Scientist: How does a binder grip a surface where leucines, isoleucines and prolines lie among histidines, a tyrosine and an aspartate? It has to cover nonpolar groups without stranding polar ones. Our target is the EH domain of Schizosaccharomyces pombe UBA domain-containing protein 8, and our design is a three-helix minibinder of 74 residues.

Target: ERSEYEKEFRENLRGHEDSARPGCMPSSIAKPILLKSSLHYAVLAQIWNLADSAHVGYLEMYQYVIARHLVAICKQYNLIHLPRSLPADVIESAKSE

Starting binder: MSELKTELKILELAIKAQMKLYRRLTKEGDPNEVFEEAEENGETIEEVAEELKEKLRQAIKARRKLKRKIKEAA

Colleague: Every structure and outcome here is a model's prediction, with nothing measured.

Scientist: Each mutant is built on the best design so far, the incumbent, and compared with it. Take p.Leu13Ile, p.Ala17Met and p.Leu21Thr in helix 1. Leu13 touches target Pro83 and Pro87, Ala17 target Pro83, and Leu21 target His81.

Colleague: The mutant ranks lower, with no reliable pose. Beta-branched residues may weaken the helix, or methionine may crowd the target.

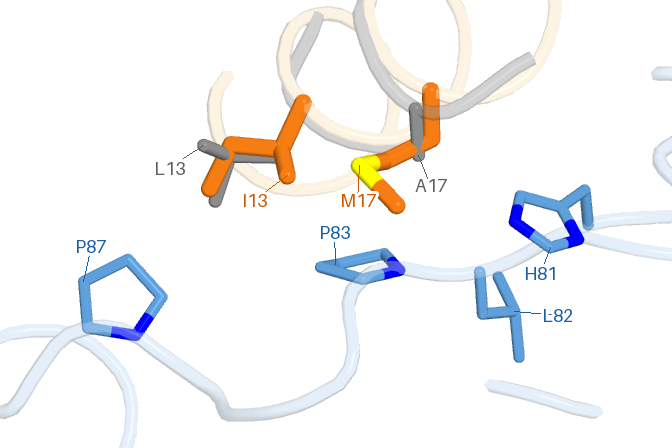
Edits p.Ala17Met and p.Leu13Ile appear with old side chains gray, new ones orange, and target His81, Leu82, Pro83 and Pro87 blue. Dashes in these pictures mark polar contacts in a single prediction; the description keeps to bonds found in a majority of the models.

Scientist: What about p.Glu37Asp and p.Leu52Phe? Glu37, in helix 2, has no steady partner; Leu52, in helix 3, rests against target Ile80.

Colleague: This ranks lower. The binder's placement is too uncertain for contacts to explain why.

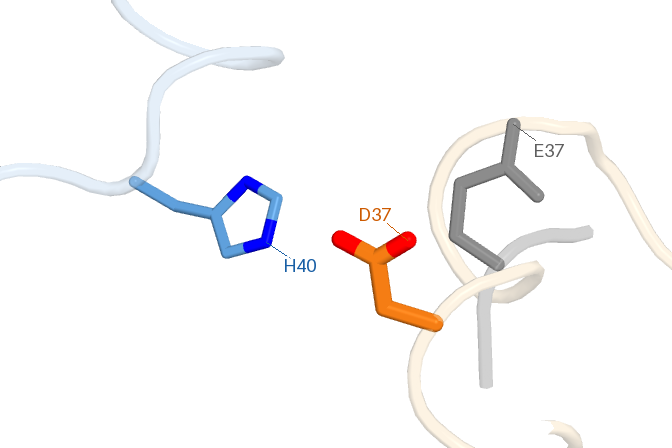
Edit p.Glu37Asp is shown near target His40, with the old binder overlaid on the new pose.

Scientist: And p.Leu52Phe with p.Thr6Ala and p.Asp30Glu? Thr6 hydrogen-bonds to target Ser93, while loop residue Asp30 lacks a partner.

Colleague: The ranking hardly moves, so the incumbent stays. Binder Ala6 meets target Val90, and Phe52 still covers target Ile80. That hydrogen bond seems dispensable.

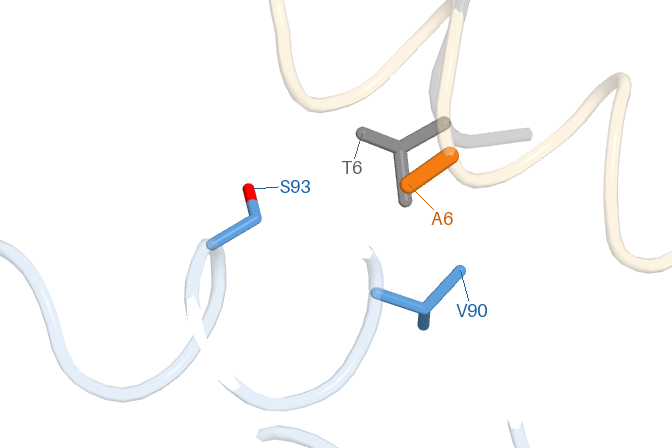
Edit p.Thr6Ala is shown beside target Val90 and Ser93.

Scientist: Suppose p.Thr6Ala comes with p.Glu33Pro and p.Glu36Asp, at helix 2 positions without steady contacts?

Colleague: The modelled interface improves, and all three carry forward. Binder Ala6 grazes target Val90, and Lys9 reaches target Pro87. Proline may stabilize the start of helix 2, though its contribution isn't isolated.

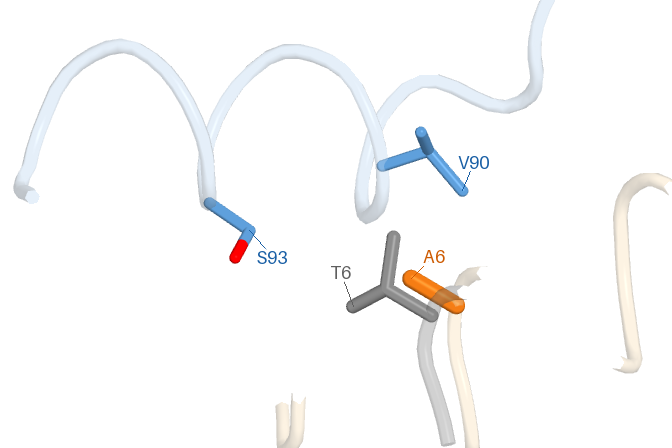
Target Val90 and Ser93 are drawn with p.Thr6Ala.

Scientist: What of p.Glu39Val in helix 2 and p.Ile70Val in helix 3? Neither old residue steadily touches the target.

Colleague: This mutant ranks far higher and becomes the incumbent. Neither valine engages the target, but binder Ala17 gains target Leu82, binder Val34 gains target Ala42 and Ile80, and binder Glu37 leaves target His40. The effect looks indirect, perhaps through how the helices settle together.

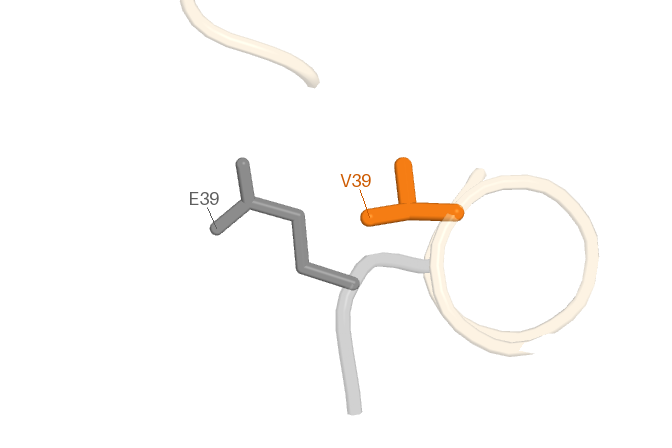
Edit p.Glu39Val is shown with no target residue close enough to draw.

Scientist: Now p.Leu13Ala, p.Leu52Phe and p.Ala62Ser. Leu13 spans target Pro83 and Pro87, Leu52 meets target Ile80, and Ala62 target Tyr77.

Colleague: It ranks slightly higher, and the edits are kept. Ala13 retains only target Pro83, Phe52 and Ser62 keep their partners, and binder Met1 gains target Asp89 and Val90. A smaller residue may let helix 1 sit closer to the rigid prolines.

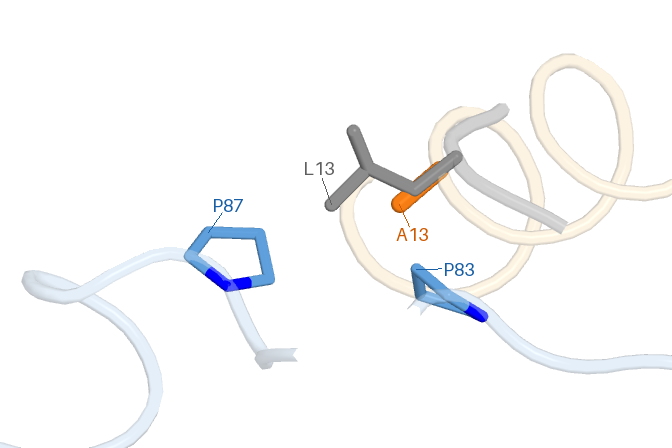
Edit p.Leu13Ala faces target Pro83 and Pro87.

Scientist: How about p.Lys9Met, p.Asn32Met and p.Phe35Met? Lys9 lies against target Val90 and forms a salt bridge with target Asp89. Asn32 brushes target His81, and Phe35 contacts target Ile80.

Colleague: The modelled interface deteriorates sharply. Met9 touches target Pro87 and Val90, while Met32 reaches target Ile80, which Met35 only skims. Losing the salt bridge and the aromatic packing could both matter.

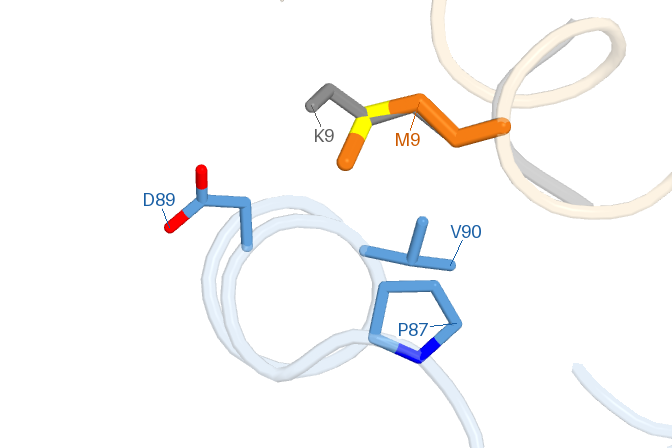
Edit p.Lys9Met is shown with target Pro87, Asp89 and Val90.

Scientist: And p.Lys16Glu, p.Lys27Glu and p.Asn32Glu? Of those old residues, only Asn32 has even a light contact, with target His81.

Colleague: That ranks slightly lower. No new glutamate finds a partner, and binder Pro33 loses its backbone hydrogen bond to target His40, possibly accounting for the small cost.

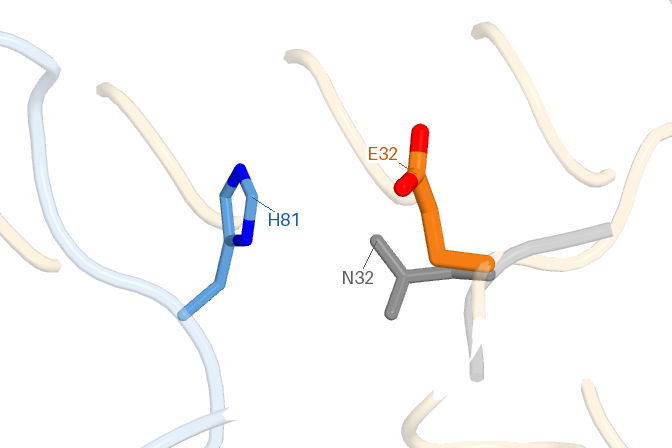
Edit p.Asn32Glu appears near target His81.

Scientist: Consider p.Leu21Ile, p.Val34Tyr and p.Ser62Trp, where the old residues touch target His81, His40 and Tyr77, respectively.

Colleague: The mutant ranks far lower. Those contacts persist, and Tyr34 adds target Ala42, Val43 and Ile80, hydrogen-bonding to the Val43 backbone. However, binder Ala17 loses target Leu82, and Gln18 loses target Leu79. Bulky rings may be levering helix 1 out of position.

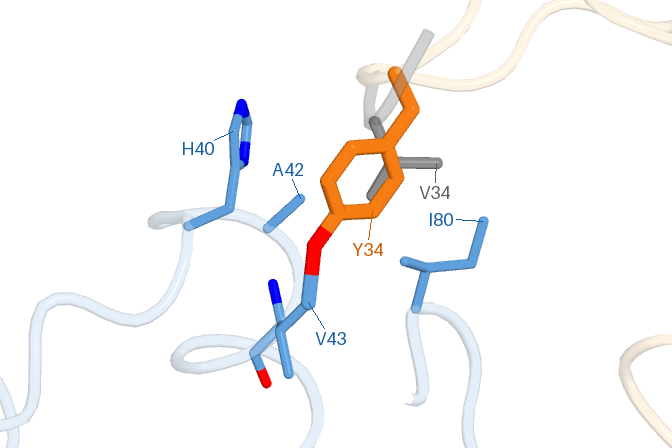
Edit p.Val34Tyr sits among target His40, Ala42, Val43 and Ile80.

Scientist: What happens with p.Met1Tyr, p.Glu3His and p.Lys55Leu? Met1 covers target Asp89, Val90 and Ser93, Glu3 lies near the similarly charged target Glu1, and Lys55 touches target Asn78.

Colleague: The modelled interface deteriorates greatly. His3 hydrogen-bonds to target Arg2 and Glu97, and Leu55 keeps its partner, but Tyr1 has no lasting contact. Flexible methionine may fit where a stiff ring cannot.

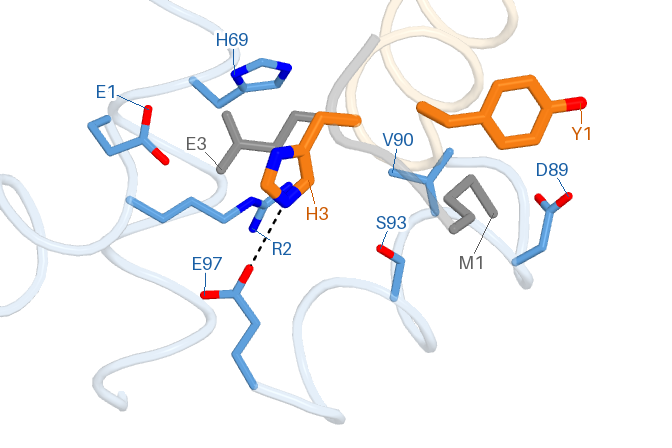
Edits p.Glu3His and p.Met1Tyr appear with target Glu1, Arg2, His69, Asp89, Val90, Ser93 and Glu97.

Scientist: What about the reversions p.Ala13Leu and p.Ser62Ala, facing target Pro83 and Tyr77, respectively?

Colleague: Together they rank lower. Leu13 regains target Pro87 and Ala62 keeps its partner, but binder Ala17 loses target Leu82 and Pro83. Since Phe52 remains, Ala13, Ser62 or both probably contribute to the earlier gain.

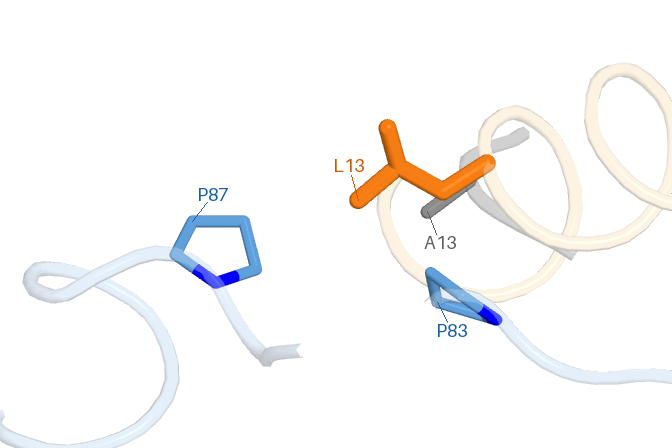
Edit p.Ala13Leu is drawn beside target Pro83 and Pro87.

Scientist: Take p.Gln18His, p.Asn32Thr and p.Val34Gln. Gln18 touches target Leu79 and His81 and hydrogen-bonds to the backbone of target Ile80 and His81. Asn32 skims target His81, and Val34 meets target His40.

Colleague: It ranks lower, although His18 preserves those contacts and Gln34 adds a bond to the target Ile80 backbone. Thr32 has no partner, and binder Leu11 loses target Leu79. Hydrogen bonds apparently don't make up for lost packing here.

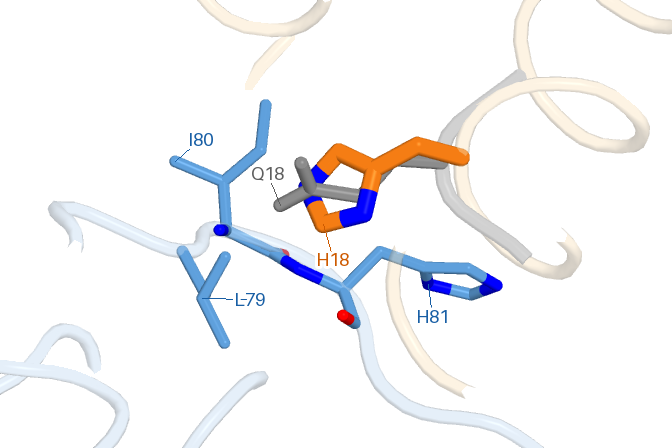
Edit p.Gln18His is shown with target Leu79, Ile80 and His81.

Scientist: And p.Lys27Glu with p.Glu72Ala, in helices 1 and 3, where neither old residue has a steady target partner?

Colleague: The ranking is essentially level, and neither is kept. Both positions stay off the interface, so their charge probably matters little.

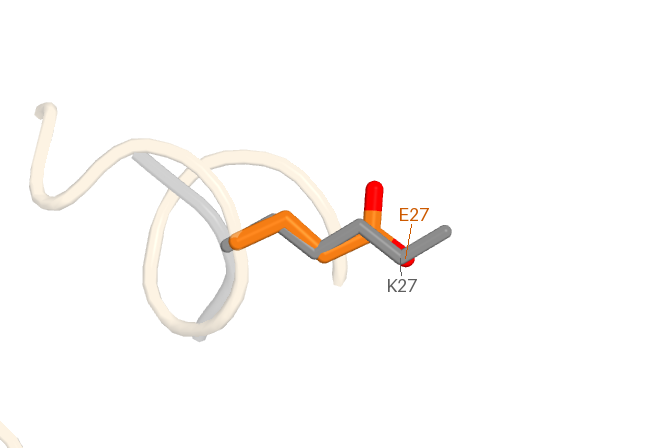
Edit p.Lys27Glu appears without any nearby target residue.

Scientist: How do p.Met1Arg, p.Lys9Ala and p.Pro33Ser fare? Met1 and Lys9 share target Asp89 and Val90, and Pro33's backbone bonds to target His40.

Colleague: They rank far lower. Arg1 disengages, Ala9 touches only target Pro87, and Ser33 grazes target Ala42. Giving up both packing and charge pairing around target Asp89 is a plausible cause.

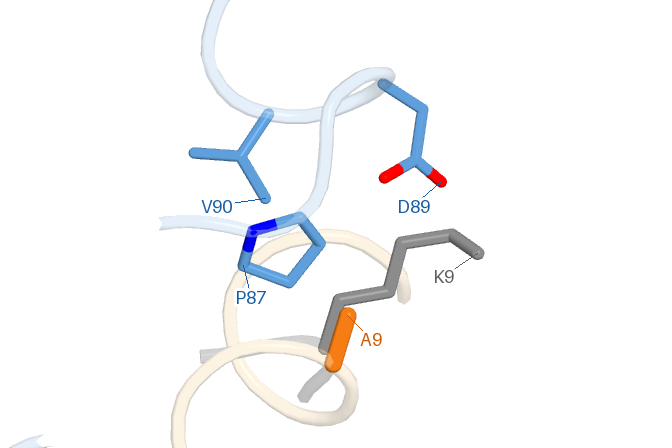
Edit p.Lys9Ala is drawn with target Pro87, Asp89 and Val90.

Scientist: What about p.Met1Tyr and p.Lys9Leu, at that same patch?

Colleague: The modelled interface deteriorates steeply. Leu9 covers target Pro87, Asp89 and Val90 but cannot form a salt bridge, and Tyr1 finds no hold. Nonpolar contact may be a poor substitute for charge, though losing Met1 could also explain it.

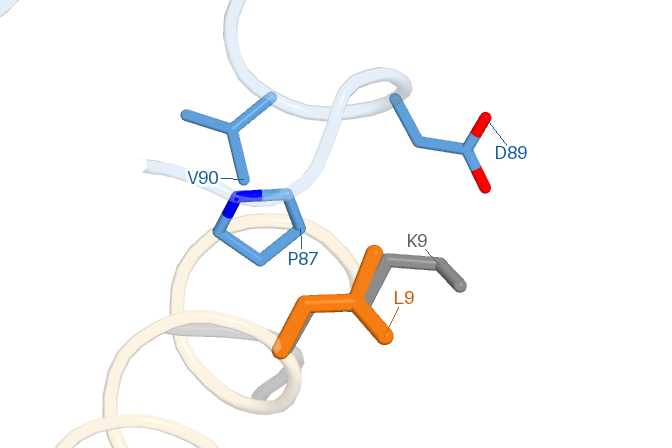
Target Pro87, Asp89 and Val90 are shown with p.Lys9Leu.

Scientist: Consider p.Glu3Ala, p.Asn41Ala and p.Lys55Leu. Glu3 neighbors target Glu1, Asn41 lacks a partner, and Lys55 meets target Asn78.

Colleague: It ranks about the same, leaving the incumbent in place. Neither alanine contacts the target, and Leu55 shifts to target Ile80. The repulsion between the glutamates seems minor.

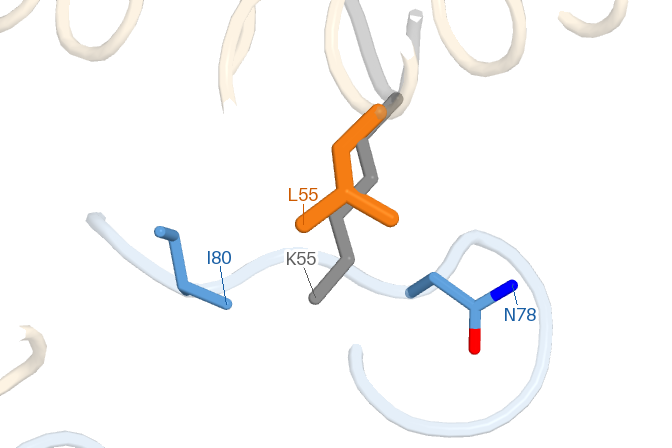
Edit p.Lys55Leu appears beside target Asn78 and Ile80.

Scientist: Now p.Glu7Tyr and p.Ala14Glu, in helix 1. Glu7 lies against target Ile73 and Tyr77, hydrogen-bonding to the latter. Ala14 lightly contacts target Leu79, His81, Leu82 and Pro83.

Colleague: This ranks far lower, without a dependable pose. Glu14 may force a charge into a tight, mostly nonpolar space, and Tyr7 may forfeit the hydrogen bond.

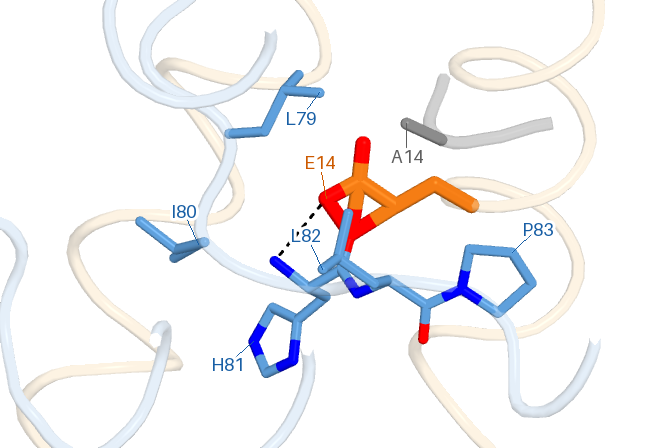
Edit p.Ala14Glu is shown with target Leu79, Ile80, His81, Leu82 and Pro83.

Scientist: And p.Val48Leu with p.Phe52Leu, in helix 3? Val48 has no steady target contact, while Phe52 covers target Ile80.

Colleague: The pair ranks much lower, and the pose becomes uncertain. Earlier incumbents accommodate Leu52, so Leu48 or the combination may disturb the binder's own packing.

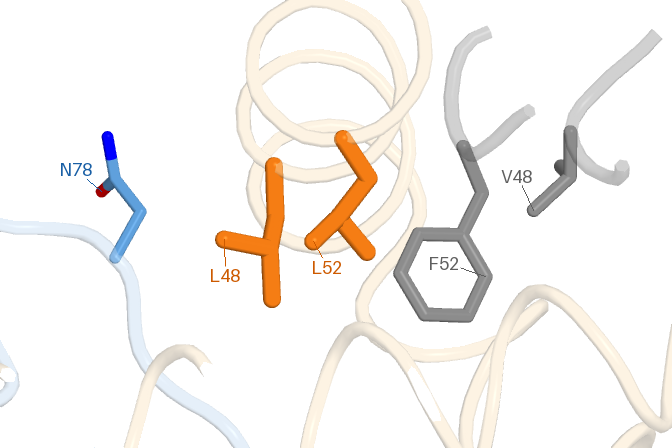
Edits p.Phe52Leu and p.Val48Leu appear with target Asn78, the old binder overlaid on the new pose.

Scientist: What if p.Glu3Ala and p.Lys55Leu, by target Glu1 and Asn78, accompany p.Glu51Asn, at a position with no partner?

Colleague: The modelled interface is about as good, and nothing is adopted. Ala3 and Asn51 stay unengaged, and Leu55 just brushes target Asn78 and Ile80. Binder positions 3 and 55 again seem to tolerate these replacements.

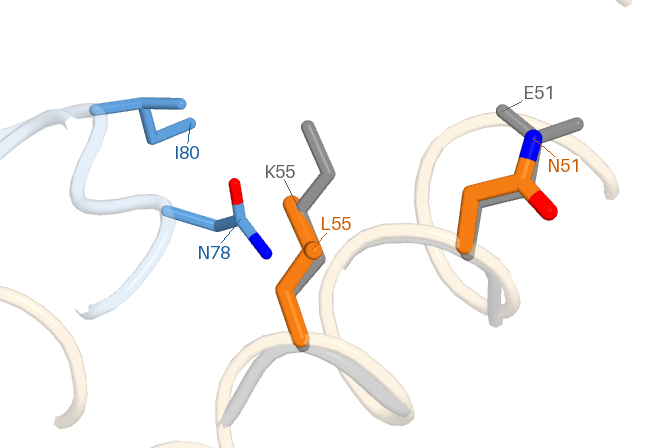
Edits p.Lys55Leu and p.Glu51Asn are drawn with target Asn78 and Ile80.

Scientist: Which design comes out best?

Colleague: The incumbent carrying p.Thr6Ala, p.Leu13Ala, p.Glu33Pro, p.Glu36Asp, p.Glu39Val, p.Leu52Phe, p.Ala62Ser and p.Ile70Val. It ranks far higher than the start, with a confidently predicted interface.

Final binder: MSELKAELKILEAAIKAQMKLYRRLTKEGDPNPVFDEAVENGETIEEVAEEFKEKLRQAIKSRRKLKRKVKEAA

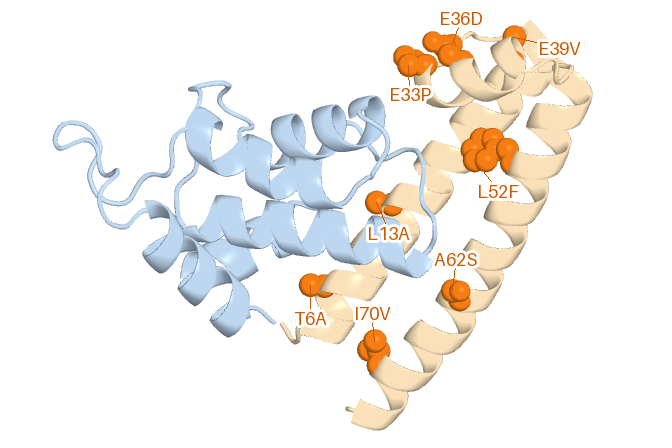
The final complex shows the target in pale blue and the binder in pale orange, with side chains that differ from the start as orange spheres.

Scientist: So what does this target want from a binder?

Colleague: The predictions favor a close-fitting helix 1. Its nonpolar Ile10, never varied, covers target Leu70, Ile73 and Val90, and its equally untested Leu11 covers target Tyr77 and Leu79. Around them, Glu7 hydrogen-bonds to target Tyr77, Gln18 bonds to the target backbone, and Leu21 rests on target His81. Flexible Met1 and positive Lys9 appear to suit target Asp89 and Val90, while alanines at binder positions 13, 14 and 17 leave room for the loop around target Pro83. From the other helices, aromatic Phe35 and Phe52 cover target Ile80, Pro33 and Val34 meet target His40, and small Ser62 sits against target Tyr77.

Because the edits come in groups, these preferences are inferences. The predictions discourage replacing binder Met1 or Lys9, putting charge at position 14, and adding large rings at 34 and 62. They also favor attention to the supporting helices, since the largest gain comes from a pair of edits that make no steady contact with the target.